# Reading a minibinder's interface with a TetR-type protein

A methionine reaches out from one of the target's helices into a cluster of the binder's phenylalanines. The target is an HTH tetR-type domain-containing protein, possibly just one domain of it, and the binder is an 87-residue helical minibinder. All structures and outcomes here come from computation, and none from experiment.

Target sequence: MTQPRRRGRRPAGEDTRTALLAAARQVFTEQGFDGATVRGIASRAEVDPAMVNHWFGGKRGLFAAAVELPADPEAVRAHVFGGDREHIAERAVRAFVTVWDSTAGGGFAALIRSAATQEAAATMMREFITAIFGEAIRDLGVDRPELRLSLFGSQLSGLGLARYVVKLEPLASADVDTLVATVGRTLQHYLTGELELP

Starting binder: DEERRERRRRVRRHLRRFLRAFREFLRGFSKEEAREIVRSFYPIMWFAAAIVGAWDDDLDDVDAELDAFLRELLDELGIDDLFDELR

Computed backbone of the complex, before any changes:
């Protein structure tokens, strides 16, 4: 029962926010960003749709939170790069897979197919990786940061190629937690591990 | 300070190069394909803008730059109705 009331109403605060995020991740994965609705996500979470606007400012803010990015600038930097430096790659892999799964990988596949023959696609890949990770890697204080960035980017792109273009099983259908625990650990080695260069 | 200003210039330069390349990339697709590609990339572009804004200490300014870019791009491609769908 119902006791406390139940359906569509939860105590304000962390429990309601957490339920919305869990529902959002499911709905974005099932229906994509453009297919997901505030009402549908709130229904899945069993909360009032007004709480989505209250906590996240709408669908875009909820999506950012679902990939574990805060809505404000200081919190974004702190979340992605200010936490434990030994788990940056895990957070990056989770965000990468969550975002591209929510679009069925279509845009990523188009980009990868074009990169072999179209300079604009290759430029997009280089500039995107540098814009997101370039300063963070410099801030780690590691040796050879540009080499580490390109190694990290090459393997993250390889994950995307295998999952969304080649559809190499069982990697292509592996759950996010499995990829985070495996690919994330390997990619972390490129960010902060000992490279043992010749 | 000067090092902070230099970091801001680098970050913003890379974002702008990405956006310019994205516009050129879309020229290789039909109107219908470009619509779906923009839908697929919008969350990523917003995510990138949020990170760039965090380094620049001005998320609102970077967000406004992304909005202006998208309005121009979607108008150029003849799919400006998509802008309201994305926002």
């Amino acid at each position: 029962m119902t006791q406390p009331r139940r359906r569509g109403r939860r105590p304000a605060g962390e429990d309601t926010r957490t339920a919305l995020l869990a529902a959002a991740r499911q709905v974005f994965t099932e229906q994509g960003f453009d297919g997901a609705t505030v009402r549908g996500i709130a229904s899945r979470a069993e909360v009032d749709p007004a709480m989505v606007n209250h906590w996240f400012g709408g669908k875009r803010g909820l999506f950012a939170a679902a990939v574990e990015l805060p809505a404000d600038p200081e919190a974004v930097r702190a979340h992605v790069f200010g936490g434990d430096r030994e788990h940056i790659a895990e957070r990056a892999v989770r965000a990468f897979v969550t975002v591209w799964d929510s679009t069925a990988g279509g845009g990523f596949a188009a980009l990868i197919r074009s990169a072999a023959t179209q300079e604009a696609a290759a430029t997009m890949m280089r500039e995107f990786i540098t814009a997101i990770f370039g300063e963070a890697i410099r801030d780690l204080g590691v040796d050879r940061p540009e080499l580490r960035l390109s190694l990290f980017g090459s393997q993250l792109s390889g994950l995307g190629l295998a999952r969304y273009v080649v559809k190499l099983e069982p990697l292509a259908s592996a759950d996010v937690d499995t990829l985070v625990a495996t690919v994330g650990r390997t990619l972390q080695h490129y960010l902060t591990g000992e490279l043992e260069l010749p | 300070d000067e090092e902070r200003r230099e970091r801001r210039r680098r970050v913003r330069r890379h974002l702008r190069r990405f956006l310019r390349a994205f516009r050129e990339f879309l020229r290789g697709f039909s109107k219908e394909e470009a619509r779906e590609i923009v839908r697929s990339f919008y969350p990523i572009m917003w995510f990138a803008a949020a990170i760039v804004g965090a380094w620049d200490d001005d998320l609102d300014d970077v967000d406004a730059e992304l909005d202006a870019f998208l309005r121009e791009l979607l108008d150029e491609l003849g799919i400006d109705d998509l802008f309201d769908e994305l926002r």

The methionine is the target's M124. Binder helix 1 runs past it toward the target's acidic E127 and E135, while helix 2 lies along a largely nonpolar surface. Each variant is compared with the working design, the best one so far. Mutations are always in the binder.

## Helix 1 and the start of helix 2

The binder's E24 rests against the target's A120. What does E24R do to binding? It is predicted to leave binding about unchanged. The arginine only grazes A120 and T123, and the binder's A21 loses contact with A120. With no charged partner in contact, the sign of the charge here probably matters little.

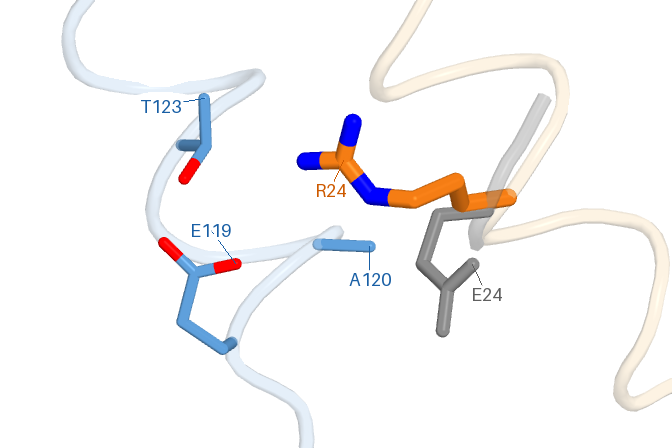
E24R beside the target's E119, A120 and T123, with the old side chain in gray, the new one in orange and target residues in blue. Here and below, any dashes link polar atoms that lie close in one sampled model; the text goes by what most predictions agree on, which may be fewer bonds.

The binder's F18 packs against the target's M124 and F128. What does F18D do to the strength of the complex? It is predicted to weaken it greatly, and the variant finds no reliable binding position. Aspartate removes a large nonpolar ring and would bury a charge among greasy side chains, either of which could explain the loss.

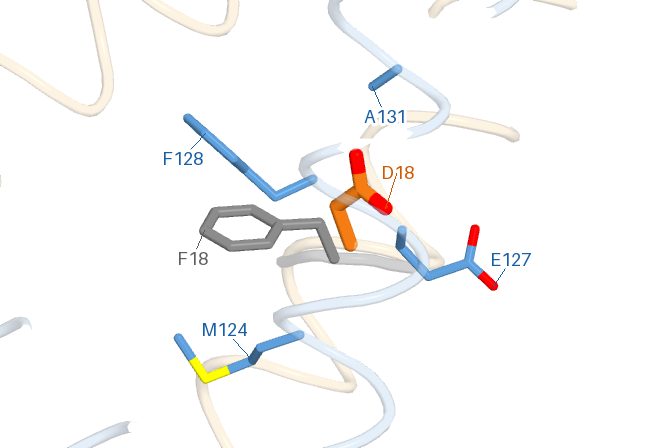
F18D laid onto the earlier design's pose, with the target's M124, E127, F128 and A131.

In helix 2, I37 touches the target's A110. Does the I37V variant bind more tightly than the working design? No, it is predicted to bind about as tightly. The shorter valine makes no lasting contact with the target, which suggests that the touch on A110 contributes little.

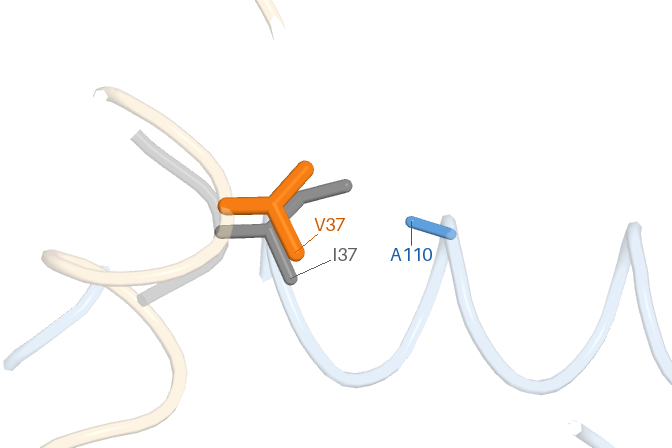
I37V near the target's A110.

## The nonpolar surface and its borders

The binder's F47 lies against the target's V67 and L69. If the F47H variant were made, would it lose grip? Yes, its grip is predicted to loosen. Histidine keeps both neighbors and also meets F63 and A64, while the binder's D57 comes near the target's like-charged E74. The likely cost is placing polar ring nitrogens in nonpolar surroundings, which extra contacts do not repay.

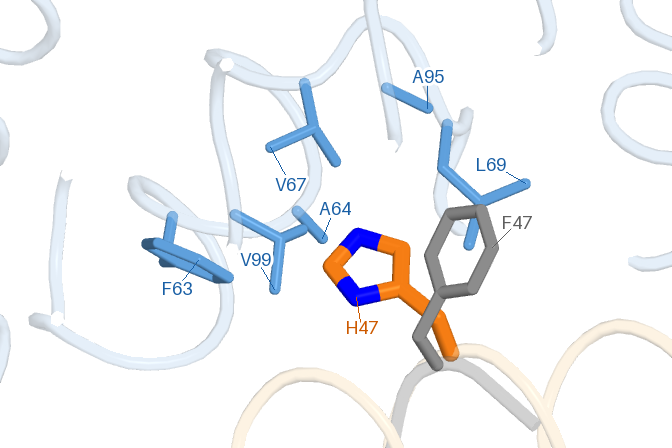
F47H among the target's F63, A64, V67, L69, A95 and V99.

F29, in a binder loop, just brushes the target's A110 and S114. Might the F29A variant be expected to bind more poorly? No, binding should be similar. Alanine has no consistent target contact, and the binder's F25 slips off L111. The ring at position 29 seems too peripheral to be missed.

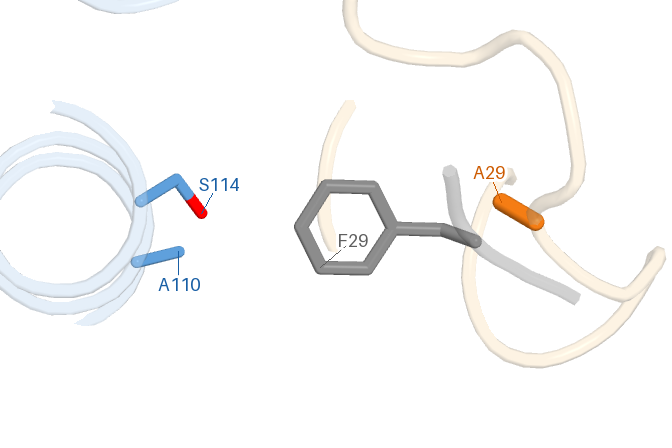
F29A near the target's A110 and S114.

The binder's A21 sits snugly against the target's A120, T123 and M124. How does A21R affect binding? It is predicted to impair it severely, leaving no convincing bound arrangement. Alanine lets two helices approach closely, and a long, charged arginine probably cannot fit between them.

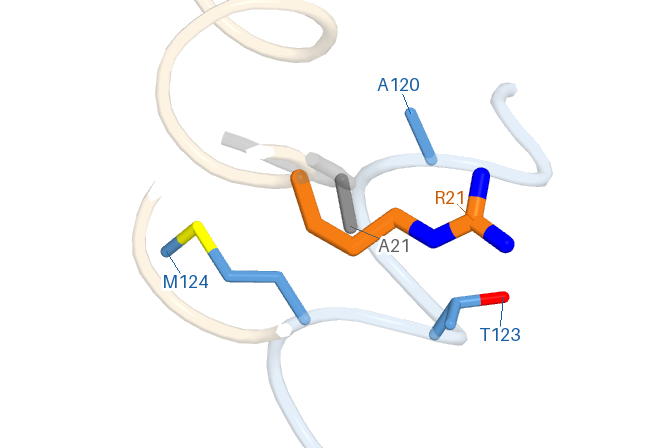
A21R with the target's A120, T123 and M124.

Another binder alanine, A48, touches the target's F128. What does A48L do to the strength of the complex? It is predicted to strengthen it, and this variant becomes the working design. Leucine packs against I132 in place of F128. Elsewhere, the binder's W46 picks up the target's F63, and its F25 leaves A110. The larger nonpolar side chain plausibly fills space that alanine leaves empty.

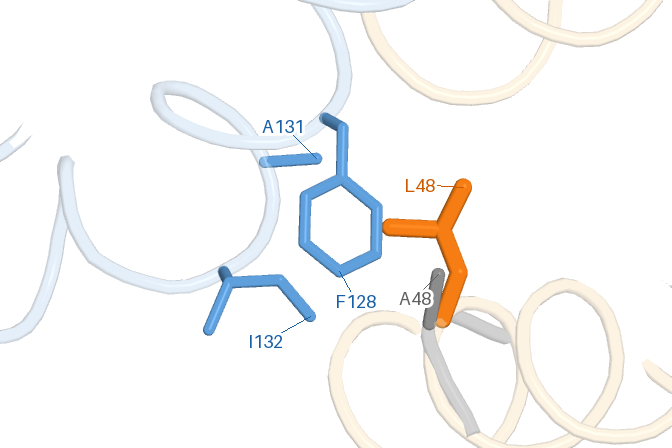
A48L beside the target's F128, A131 and I132.

## Along the rim

With L48 in place, the binder's E24 still rests on the target's A120. Does the E24K variant bind more tightly? No, its predicted binding is much the same. Lysine hardly reaches A120, while the binder's I51 and A54 gain contacts with F81 and R77. Glutamate, arginine and lysine all fare alike, as might be expected of an exposed edge position.

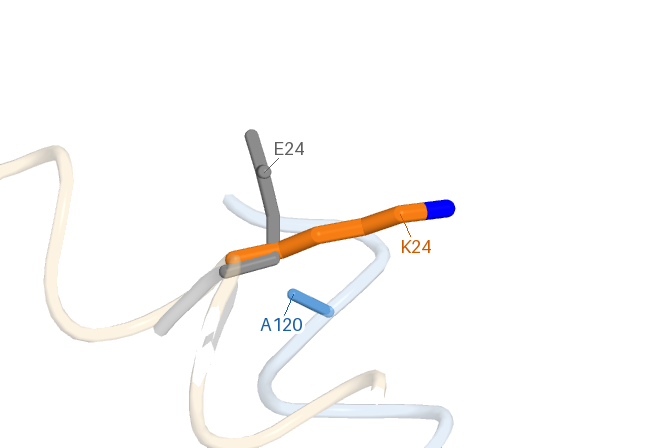
E24K next to the target's A120.

The binder's F29 now skims only the target's S114. Would the F29H variant lose grip? No, its modelled grip stays about the same. Histidine does not settle against the target, and the binder's A21 loses its contact with M124. As with alanine, the result suggests that this loop position adds little to the interface.

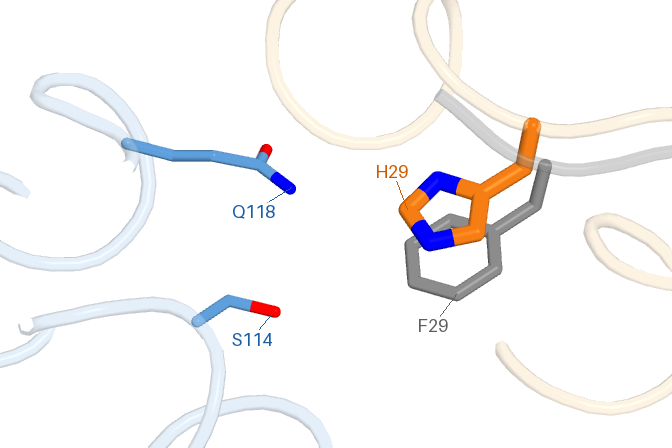
F29H near the target's S114 and Q118.

The binder's R10 forms a salt bridge with the target's E135 but also lies near its positive R138. Might the R10Q variant be expected to bind more poorly? No, it should bind similarly. Glutamine makes only glancing contact with E135, while the binder's R7 gains a hydrogen bond to that residue's backbone and F25 returns to A110. Losing an attraction and a repulsion together may roughly cancel out.

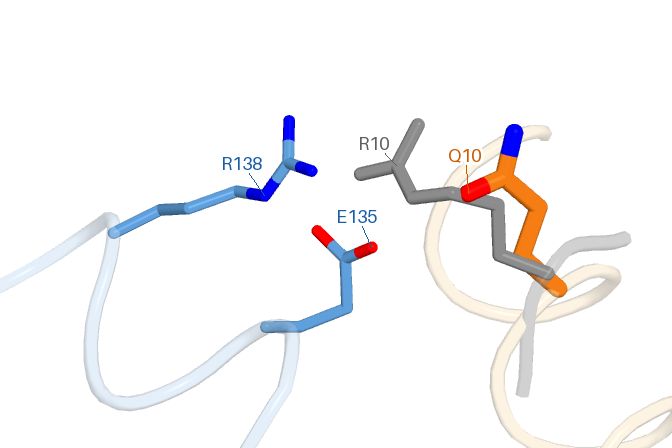
R10Q with the target's E135 and R138.

## The middle of helix 2

In the working design, F47 packs against the target's L69 and I132. What does F47M do to binding? It is predicted to make little difference. Methionine keeps L69 but not I132, and the binder's W46 leaves F63 as F25 regains A110. A flexible nonpolar chain seems an adequate substitute for the ring, so aromaticity is probably not essential.

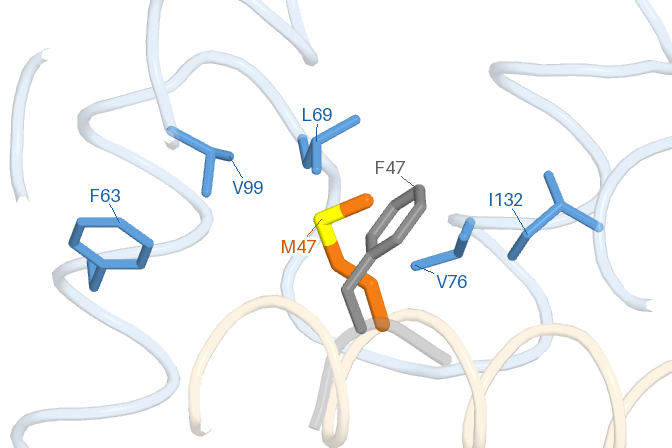
F47M among the target's F63, L69, V76, V99 and I132.

Starting again from F47 against the target's L69 and I132, what does F47K do to the strength of the complex? It is predicted to weaken it. Like methionine, lysine keeps only L69, and W46 again leaves F63; the binder's A54 gains R77. The two side chains have similar reach, so the charged tip is the likely problem. Together with histidine, this points to a site that favors nonpolar residues.

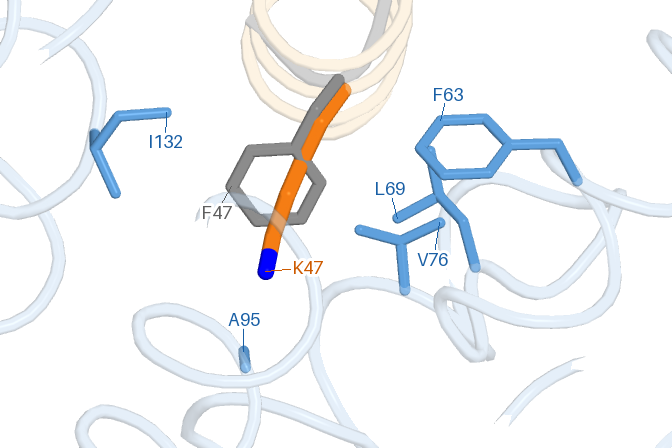
F47K among the target's F63, L69, V76, A95 and I132.

The binder's A49 has no regular contact with the target. Does the A49Q variant bind more tightly? No, about as tightly, according to the prediction. Glutamine just reaches the target's R60, probably too lightly to matter.

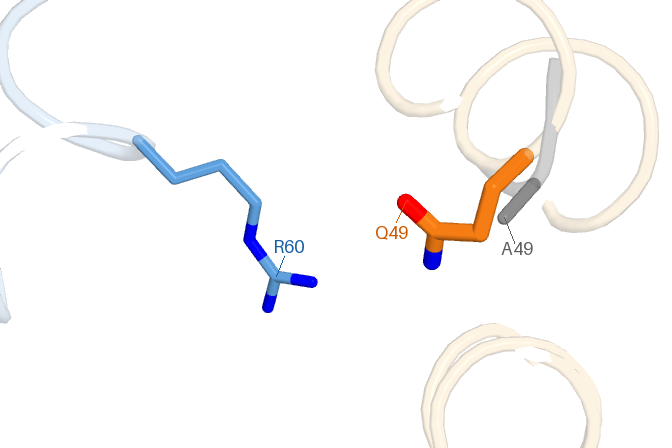
A49Q near the target's R60.

## Polar contacts and their neighbors

The binder's H14 hydrogen-bonds to the target's E127 and packs against T130 and A131. If the H14R variant were made, would it lose grip? Yes, a looser grip is predicted. Arginine keeps the packing but trades the E127 bond for a salt bridge with E135, close to the positive R138. Elsewhere, the binder's W46 loses F63 and F25 gains A110. The new bridge may not make up for the lost bond and the repulsion, especially as the binder's R10 already pairs with E135.

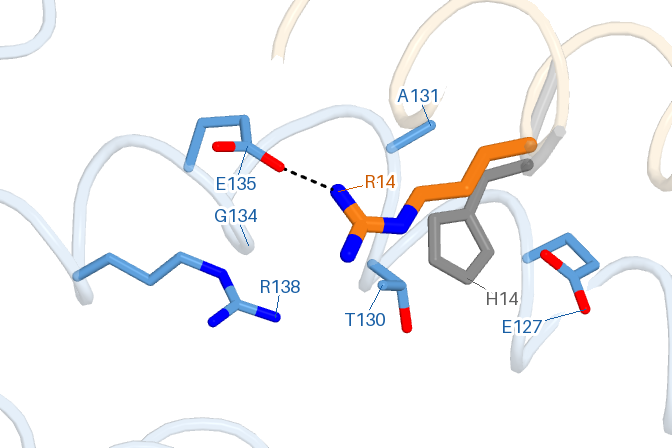
H14R with the target's E127, T130, A131, E135 and R138.

The binder's R39 lies against the target's D34, without a salt bridge in the working design. Might the R39K variant be expected to bind more poorly? No, it should bind better, and it becomes the working design, with A48L retained. Lysine keeps the packing and forms a salt bridge with D34. Its shorter chain may place the charge more comfortably, though this is tentative, since arginine makes the same bridge in the starting design.

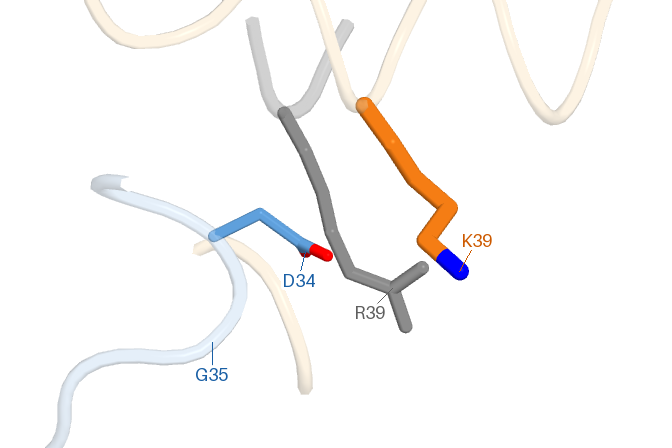
R39K beside the target's D34 and G35.

Next door, the binder's S40 hydrogen-bonds to the backbone of the target's T103 and G107. How does S40Q affect binding? It is predicted to leave it about where it is. Glutamine keeps the G107 bond and exchanges the T103 bond for packing against G106, apparently an even trade.

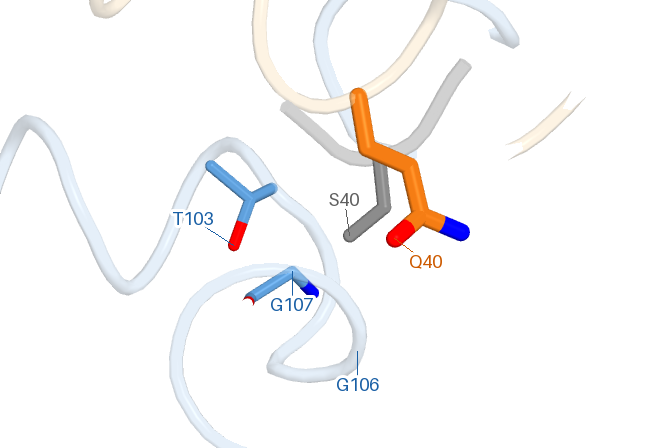
S40Q with the target's T103, G106 and G107.

The binder's C-terminal R87 lies near the target's like-charged R60. What does R87Q do to the strength of the complex? Nothing notable is predicted. Glutamine removes the repulsion and lightly touches the target's K59, while the binder's R10, I44 and F47 lose packing against R138, T103 and V99, respectively. A chain end can probably move aside easily, so the repulsion may cost little.

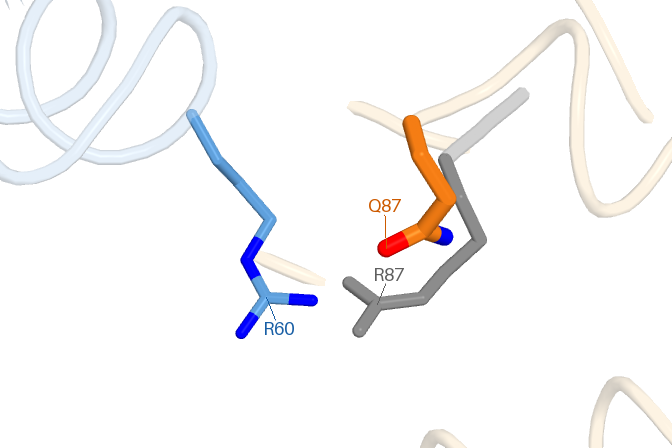
R87Q near the target's R60.

The binder's I44 nestles against the target's W100, T103 and F128. Does the I44M variant bind more tightly? No, its computed binding is comparable. Methionine keeps W100 and F128 and touches V99 in place of T103. The pocket seems to accept either nonpolar shape.

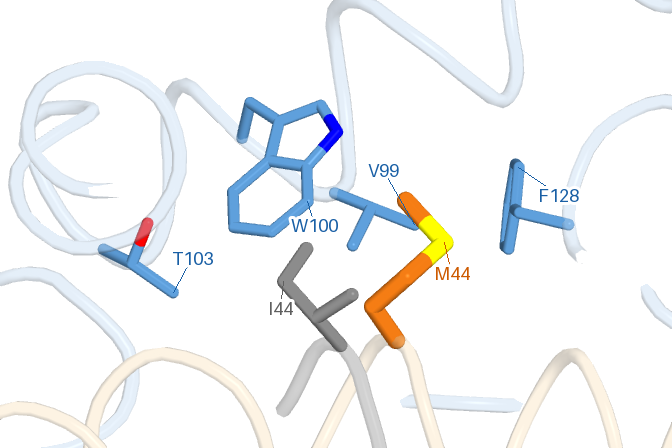
I44M among the target's V99, W100, T103 and F128.

## The whole interface

The best design carries A48L and R39K. It is predicted to bind far better than the starting design, and its interface is modelled with confidence.

Final binder: DEERRERRRRVRRHLRRFLRAFREFLRGFSKEEAREIVKSFYPIMWFLAAIVGAWDDDLDDVDAELDAFLRELLDELGIDDLFDELR

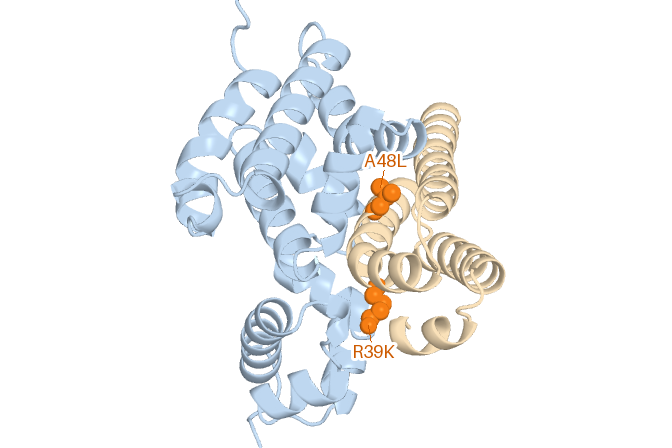
The whole final complex, with the target in pale blue, the binder in pale orange and the side chains that differ from the start as orange spheres.

The predictions favor a nonpolar core with side chains sized to the available room. On helix 1, they favor a large hydrophobic residue at F18, against the target's M124 and F128, and a small one at A21. The binder's F22, F25 and F41 also surround M124, though their contributions are untested. On helix 2, they favor leucine over alanine at 48, facing the target's I132, and accept phenylalanine or methionine at 47 and isoleucine or methionine at 44.

Around that core, the predictions favor histidine at binder position 14, bonded to the target's E127, and lysine at 39, paired with D34. Position 40 accepts serine or glutamine, each bonding to the target's backbone. Binder positions 10, 24, 29, 37, 49 and 87 tolerate the mutations tried, with no clear gain.

The predictions argue against a charge at 18, a bulky charged residue at 21, polar or charged side chains at 47, and an arginine at 14 that reaches toward the target's R138.